# Side-chain changes in a nanobody against LAMTOR5

The target is Ragulator complex protein LAMTOR5.

Target sequence: MEGALEQHLEDTMKNPSVVGVLCTDSQGLNLGCRGTLSDEHAGVISILAQQAAKLTSDPTDIPVVCLESDHGNIMIKKHDGITVAVHKLAS

Starting nanobody binder, numbered sequentially along the chain: QVQLQESGGGLVQPGGSLRLSCAASGDISENDLMGWYRQAPGHQRELVAVKLPGDWSYYTESVKGRFTISRDNARKMVYLQMNSLKPEDTAVYYCNAILLEKIGGRWGSDEYWGQGTQVTVSS

Computed backbone of the complex, before any changes:
Amino acid sequence: MEGALEQHLEDTMKNPSVVGVLCTDSQGLNLGCRGTLSDEHAGVISILAQQAAKLTSDPTDIPVVCLESDHGNIMIKKHDGITVAVHKLAS
Amino acid sequence: QVQLQESGGGLVQPGGSLRLSCAASGDISENDLMGWYRQAPGHQRELVAVKLPGDWSYYTESVKGRFTISRDNARKMVYLQMNSLKPEDTAVYYCNAILLEKIGGRWGSDEYWGQGTQVTVSS
Repeated sequence: MEGALEQHLEDTMKNPSVVGVLCTDSQGLNLGCRGTLSDEHAGVISILAQQAAKLTSDPTDIPVVCLESDHGNIMIKKHDGITVAVHKLAS
Repeated sequence: QVQLQESGGGLVQPGGSLRLSCAASGDISENDLMGWYRQAPGHQRELVAVKLPGDWSYYTESVKGRFTISRDNARKMVYLQMNSLKPEDTAVYYCNAILLEKIGGRWGSDEYWGQGTQVTVSS
């Protein structure tokens, strides 16, 4: 079981501005999620992270992708084949 | 199969505005991505903006605050409102659709492109 990942998801959710978290692998497989982000978001988030990764010439320097809406932001970071998305409400 | 047709390009002075439109036909749904890329002469095609399901939007840094992407799912249209245009925005703008499919717990995608519309910002 992925106890360490589940603990990291729980710790991320302790931040009061964070209302959702999702982790995927490079193929969009849902590795774990909490709150407002669920399996239905895994494909879109993983594909967009892949598109953003093509913008860098340094494969170790992957940009952070910020999605915007009236419902806050989703920050997406891809590192070593793992994509992490965090949904924060606007304050 | 999806077909995309852009319109709205043209010549405009720095500081001006243009609104690009893209009409989609075929098997696109509200859960697929639609967006805009651009390519200037001698440069690689770059991502500009994407409209995602659930009213989420992505913008590349150089256009944030100036460009707004919007989508009309009933008409299968996506729009790019471009304000405060700069000479650096000169490019062919391409409409893009990414159709997502989940197979065996993994996500695949198919991309579709329009033919492009020229935007020229020149004094």

All structures and binding changes described here come from computational prediction, with nothing measured in the lab.

## Asp55Glu + Gly105Arg

This variant ranks about level with the starting design, which remains the template for further changes. In the binder's CDR2, Asp55 sits near the like charge of target Asp70, whereas glutamate only brushes target Glu68 and Ser69. In CDR3, arginine at 105 rests against target Leu29, which glycine hardly reaches. Binder Lys64 also gains a salt bridge to target Glu68, yet these additions bring no net gain.

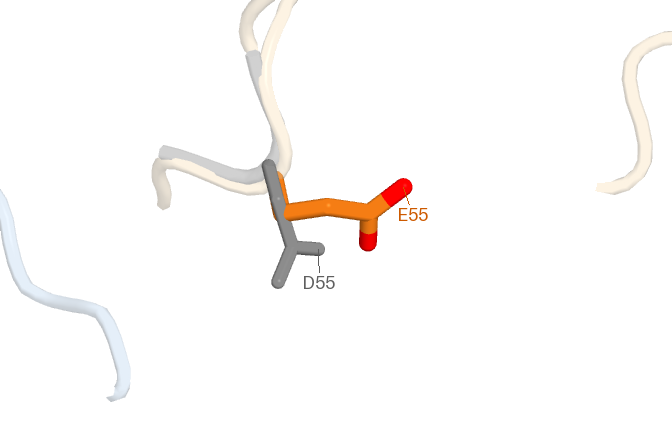
Asp55Glu, with the old side chain gray and the new one orange; target residues, blue in close-ups, are too distant to be drawn here. Dashes in these pictures mark polar contacts in a single prediction; the text counts only contacts that most of the models share.

## Leu52Val + Ser57Ala + Gly105Arg

The modelled interface improves, and this variant becomes the template. In CDR2, Leu52 touches target Val44, Leu48 and Leu67, while the shorter valine keeps only Leu67. Binder Leu33 picks up target Leu48, and binder Pro53 leaves target Val44. Ala57 preserves the hydrogen bond to target Glu68, which runs between backbones and needs no serine hydroxyl.

Arg105 again meets target Leu29, now joined by binder Arg106, and the Lys64 salt bridge reappears. The CDR2 changes may let the loop settle better, but no single change can take the credit.

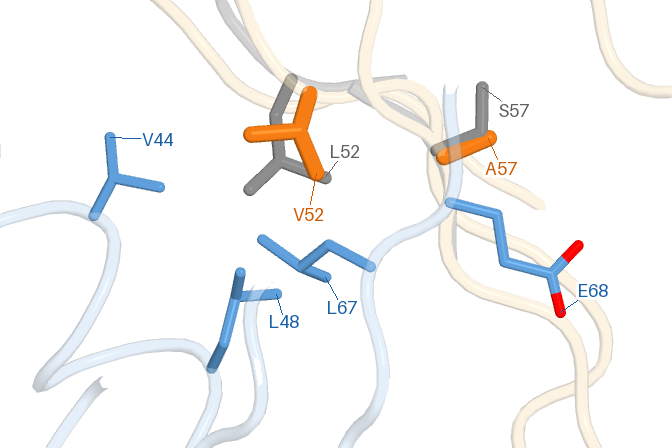
Leu52Val and Ser57Ala beside target Val44, Leu48, Leu67 and Glu68.

## Leu33Phe + Val52Ile + Ile98Tyr

Binding is predicted to be far weaker, and the binder can no longer be placed reliably. In the template, Leu33 of CDR1 lies on target Val44 and Leu48, Val52 on target Leu67, and Ile98 of CDR3 on target Ile47 and Gln51. Every replacement is larger, so crowding against this largely hydrophobic surface is plausible, though the culprit is unknown.

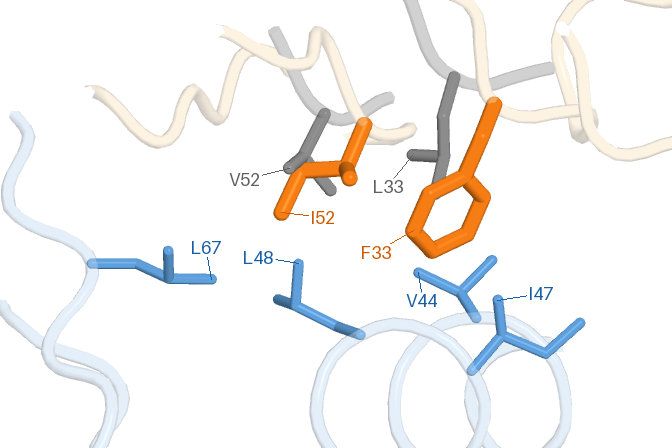
Leu33Phe and Val52Ile with target Val44, Ile47, Leu48 and Leu67.

## Leu33Asn

This change alone ranks far lower and leaves the binding pose uncertain. Asparagine is close to leucine in size, but it offers a polar amide where leucine covers target Val44 and Leu48. Those side chains cannot form hydrogen bonds, so the amide would probably give up water without finding a partner.

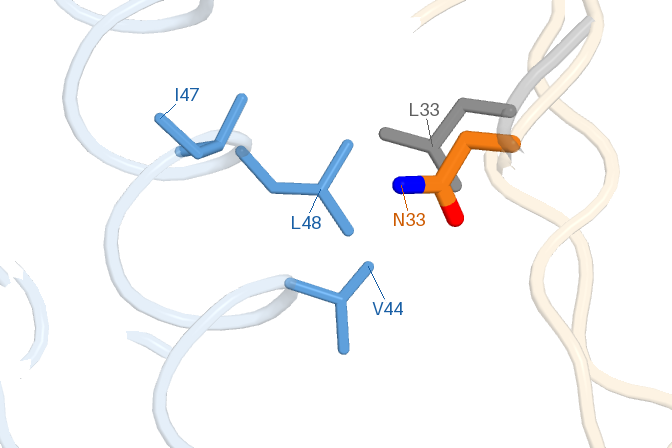
Leu33Asn near target Val44, Ile47 and Leu48.

## Leu33Ile + Arg106Ile

The modelled interface deteriorates sharply, with no dependable pose. Isoleucine keeps position 33 hydrophobic but branches nearer the backbone, which may alter its fit against target Val44 and Leu48. In CDR3, Arg106 forms a salt bridge with target Asp25 and lies along target Gln27 and Leu29; isoleucine cannot supply that charge. Either change could be responsible.

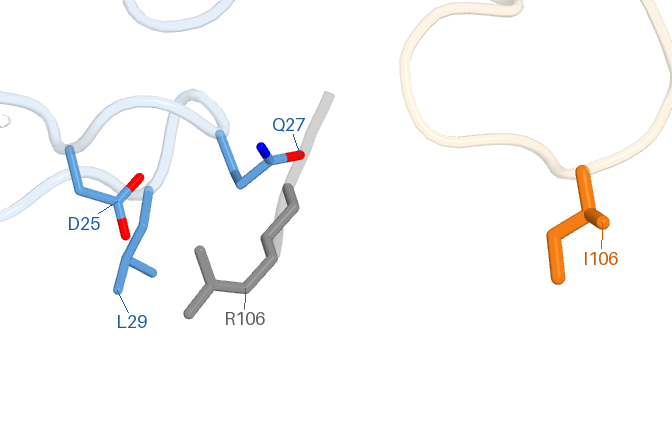
Arg106Ile laid onto the template's pose, with target Asp25, Gln27 and Leu29.

## Leu100Phe + Arg106His

The variant is predicted to bind much more weakly, and its placement is unresolved. Leu100 in CDR3 fits against target Val44 and Ile47, where a rigid ring may be too bulky. Histidine at 106 is shorter than arginine and mostly neutral, making it a poor partner for target Asp25. The two effects cannot be separated.

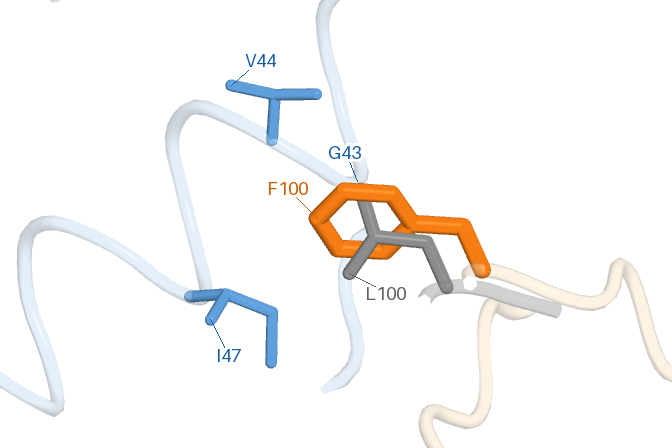
Leu100Phe beside target Gly43, Val44 and Ile47.

## Tyr58Val + Arg105Ile

This pair ranks far below the template and yields no trustworthy complex. Tyr58 in CDR2 covers Val65 on a target strand, and Arg105 leans on target Leu29. Both replacements are hydrophobic but shorter and β-branched, so they may fail to reach these partners or may reshape their loops.

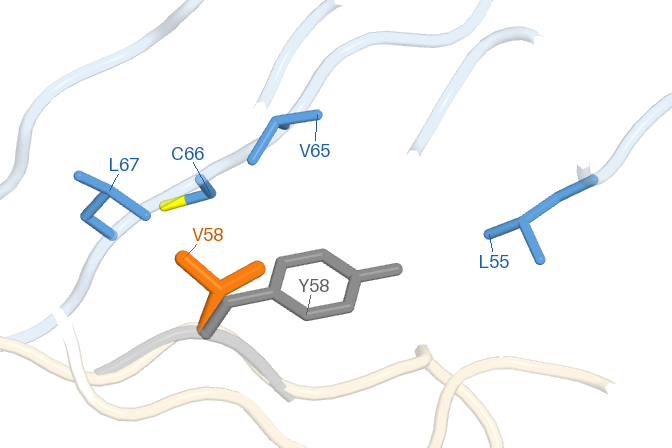
Tyr58Val laid onto the template's pose, with target Leu55, Val65, Cys66 and Leu67.

## Arg105Val

Predicted binding weakens greatly, and again no clear pose emerges. Arginine's contact with target Leu29 seems an incomplete explanation, since the starting design binds in the model with glycine here. Perhaps the loop needs a backbone shape that glycine and arginine allow but β-branched valine resists. That could also contribute to the previous result with isoleucine.

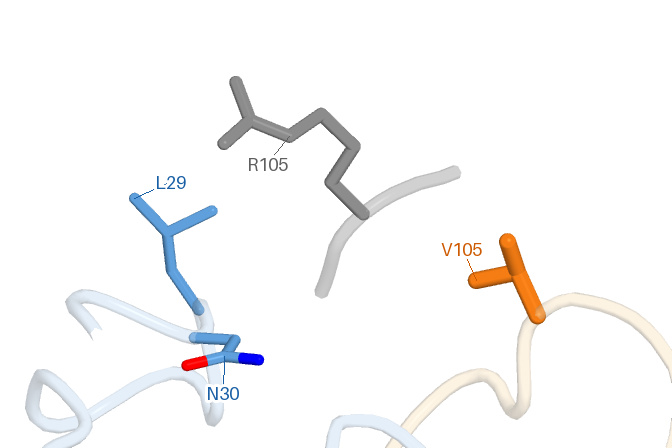
Arg105Val laid onto the template's pose, near target Leu29 and Asn30.

## Tyr58Phe

The ranking is essentially unchanged, and the template keeps tyrosine. Phenylalanine covers target Val65 just as tyrosine does, suggesting that the ring provides the contact and the hydroxyl adds little.

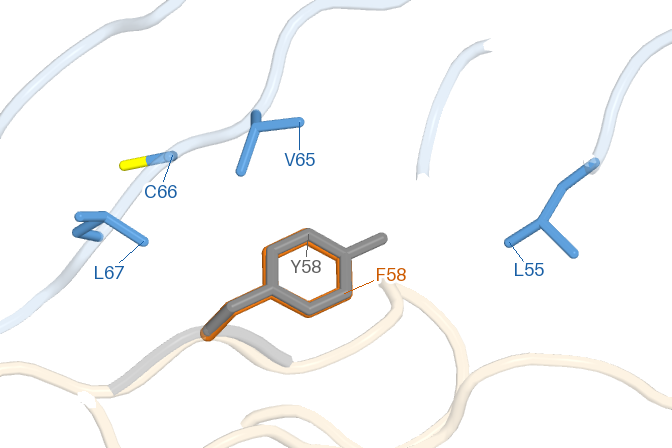
Tyr58Phe with target Leu55, Val65, Cys66 and Leu67.

## Leu100Pro + Arg106Gly + Trp107Tyr

These CDR3 changes rank lower. Proline at 100 holds target Ile47 but loses Val44. Glycine at 106 gives up the salt bridge to target Asp25 and only grazes Gln27 and Leu29. Tyrosine at 107 preserves tryptophan's backbone hydrogen bond to target Gln27 and its contact with Gly28 and Gly43. Binder Glu111 gains a hydrogen bond to target Gln51 and a salt bridge to target Lys54, apparently too little to offset the losses.

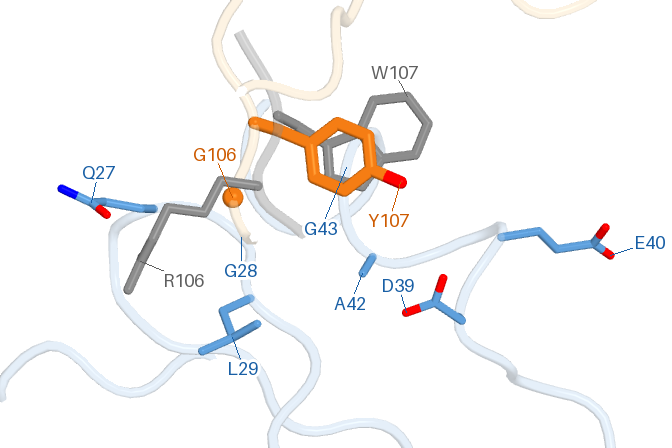
Trp107Tyr and Arg106Gly among target Gln27, Gly28, Leu29, Asp39, Glu40, Ala42 and Gly43.

## Leu100Met + Lys102Ser + Arg105Ser

The modelled interface deteriorates severely, leaving no credible pose. Serine at 102 cannot replace the lysine's salt bridge to target Asp39, and serine at 105 offers little surface to target Leu29. Methionine is hydrophobic but more flexible than the leucine lying on target Val44 and Ile47. Any of these could contribute.

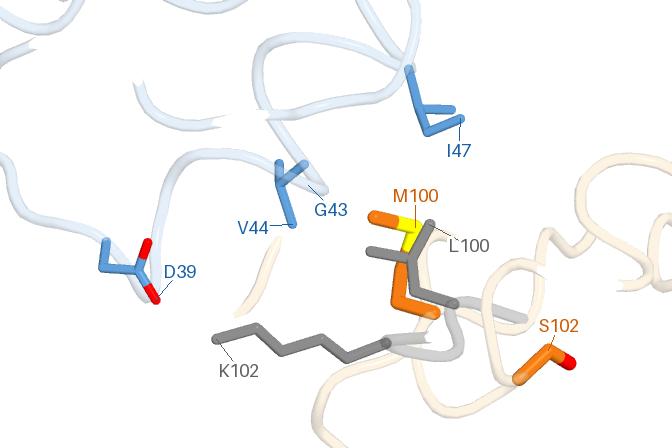
Leu100Met and Lys102Ser laid onto the template's pose, with target Asp39, Gly43, Val44 and Ile47.

## Val50Trp + Pro53Gly

This variant is predicted to bind more tightly and is the new template. Val50 in CDR2 scarcely reaches target Leu48, whereas tryptophan spreads across target Leu48, Gln51, Ala52 and Val65, linking a helix and a strand. Position 53 has no steady target contact before or after.

Binder Val52 shifts from target Leu67 to Val44, binder Leu100 adds target Gly43, and binder Tyr37 loses its hydrogen bond to target Gln51. Filling unused space with the large ring is the likely benefit, although glycine's flexibility may help too.

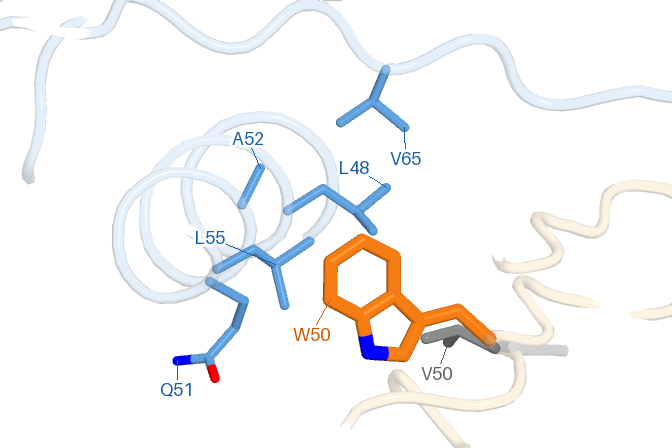
Val50Trp against target Leu48, Gln51, Ala52, Leu55 and Val65.

## Arg106Gln + Trp107Tyr

The pair ranks much lower, with no convincing placement on the target. In this template, Arg106 lies against target Gln27, while Trp107 bonds to that residue's backbone and covers target Gly28, Glu40 and Gly43. Glycines leave room for a broad ring, so tyrosine may fill the space less well. However, tyrosine keeps its contacts in the earlier variant, and the loss of arginine could matter as much.

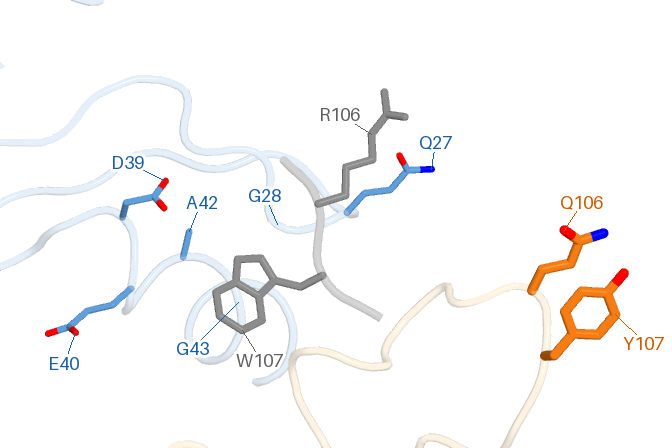
Arg106Gln and Trp107Tyr laid onto the template's pose, with target Gln27, Gly28, Asp39, Glu40, Ala42 and Gly43.

## Asn31Leu

The modelled interface improves, and Leu31 enters the template. Asparagine at this CDR1 position only skims target Glu40 and Val44, while leucine settles against target Glu40 and His41. Even polar residues have carbon surfaces, which leucine probably exploits. In CDR3, Trp107 also gains target Ala42, and Ser109 gains target Ile47.

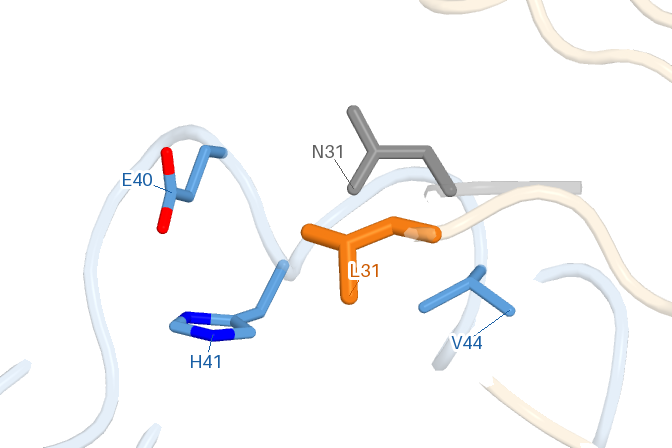
Asn31Leu beside target Glu40, His41 and Val44.

## Arg106Lys

Despite the conserved charge, the variant is predicted to bind far more weakly. Lysine still lies against target Gln27 but lacks arginine's hydrogen bond to it, and binder Trp50 loses target Val65. These modest differences do not readily explain so large a drop.

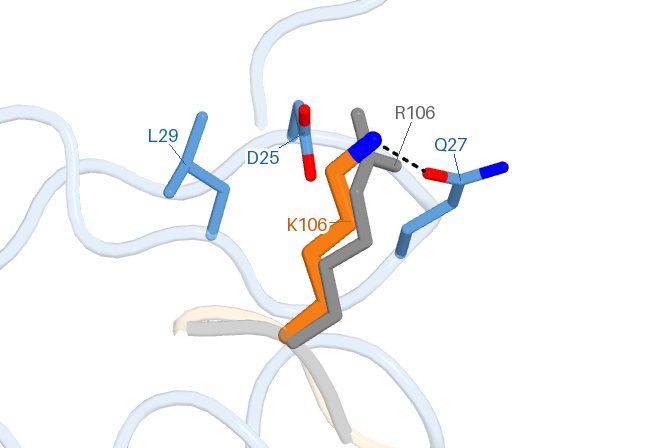
Arg106Lys near target Asp25, Gln27 and Leu29.

## Leu31Glu

This change ranks far lower. Where leucine touches target Glu40 and His41, glutamate holds no steady contact, plausibly because Glu40 repels it. The disturbance spreads: binder Trp107 loses target Glu40, binder Leu100 loses target Gly43, and binder Val52 trades target Val44 for Leu48 and Leu67.

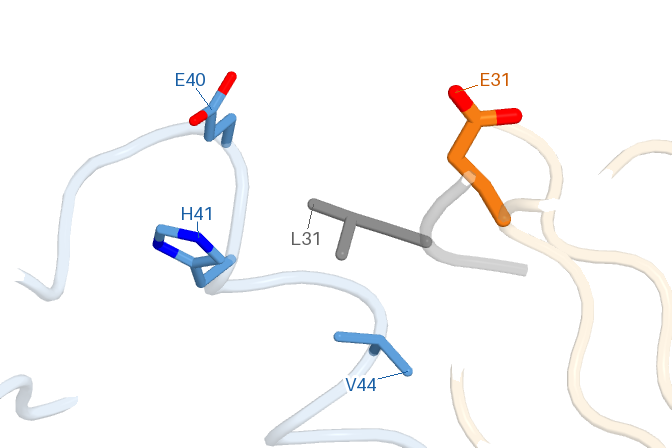
Leu31Glu with target Glu40, His41 and Val44.

## Tyr58Glu

Predicted binding falls steeply, and the pose becomes unreliable. A carboxylate replaces the ring that covers target Val65. It probably suits neither that hydrophobic side chain nor the nearby negative charge of target Glu68.

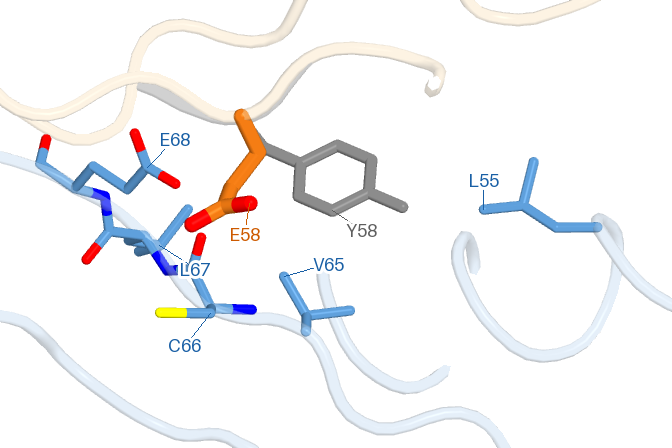
Tyr58Glu laid onto the template's pose, with target Leu55, Val65, Cys66, Leu67 and Glu68.

## Leu31Gly + Leu33Pro + Tyr58Phe

The modelled interface deteriorates. Glycine at 31 abandons target Glu40 and His41 and only just reaches Val44. Proline at 33 keeps target Leu48 and adds Val44, Phe58 stays on target Val65, and binder Tyr37 gains target Leu55. Since Tyr58Phe alone is neutral in an earlier template, the CDR1 changes are the likelier cause, through lost contact or an altered backbone.

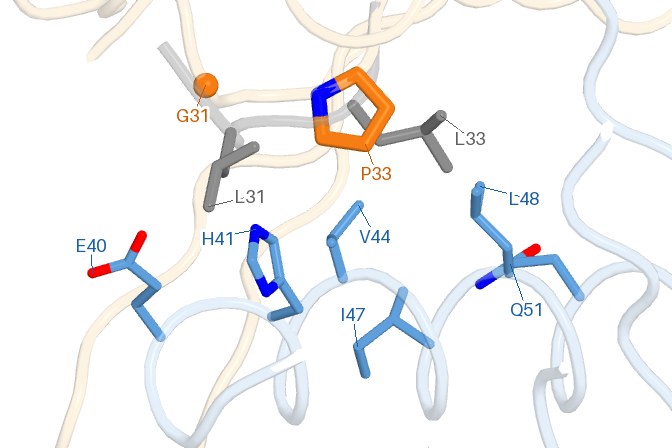
Leu31Gly and Leu33Pro with target Glu40, His41, Val44, Ile47, Leu48 and Gln51.

## Asp55Thr + Tyr58His + Arg106Lys

The variant ranks about the same as the template and is not adopted. Threonine at 55, like aspartate, stays at the fringe near target Glu68 and Ser69. Histidine at 58 exchanges contact with target Val65 for a hydrogen bond to the backbone of target Cys66.

Here Lys106 keeps both the contact and the hydrogen bond with target Gln27, unlike in the variant with Arg106Lys alone. The cost of lysine therefore seems to depend on context, perhaps on whether that bond forms.

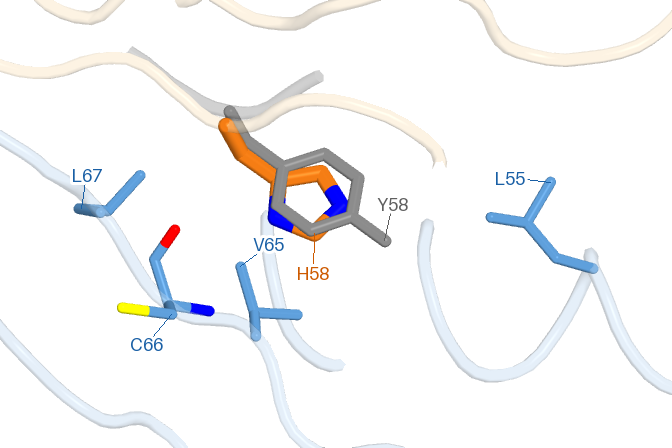
Tyr58His beside target Leu55, Val65, Cys66 and Leu67.

## The final design and what the target asks of a binder

The best design carries Asn31Leu + Val50Trp + Leu52Val + Pro53Gly + Ser57Ala + Gly105Arg. It ranks far higher than the start, and its interface is predicted with confidence.

Final sequence: QVQLQESGGGLVQPGGSLRLSCAASGDISELDLMGWYRQAPGHQRELVAWKVGGDWAYYTESVKGRFTISRDNARKMVYLQMNSLKPEDTAVYYCNAILLEKIGRRWGSDEYWGQGTQVTVSS

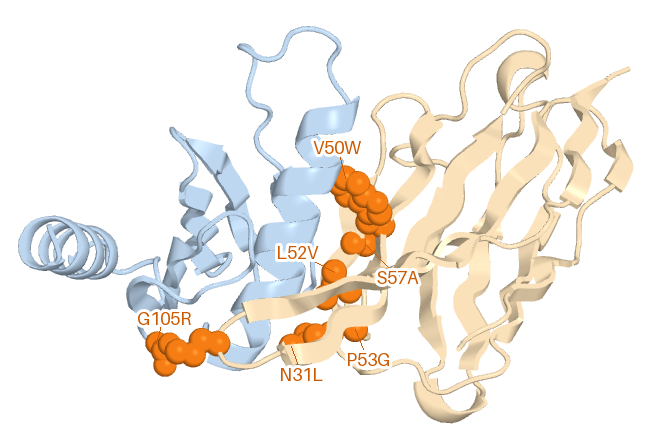
The final complex, with the target pale blue, the binder pale orange and side chains that differ from the start as orange spheres.

The predictions favor well-fitted hydrophobic cover for the target helix bearing Val44, Ile47 and Leu48, supplied by binder Leu33, Val52, Ile98 and Leu100. Binder Leu31 extends this cover to target Glu40 and His41, while Trp50 spans the space toward target Val65.

Along the target's strands, the modelled interface uses binder Trp56, never varied here, against target Leu67, Ile74 and His87. Position 58 prefers a ring, and target Glu68 takes a backbone hydrogen bond from binder Ala57 and a salt bridge from Lys64. In CDR3, the favored arrangement has Lys102 paired with target Asp39, Arg106 hydrogen-bonded to target Gln27, and Trp107 over target Gly28 and Gly43.

The predictions disfavor glutamate at binder positions 31 and 58, asparagine at 33 and β-branching at 105. Replacing Arg106 is risky, as is enlarging several side chains that already fit. Extra bulk appears most useful where a small side chain leaves target surface uncovered.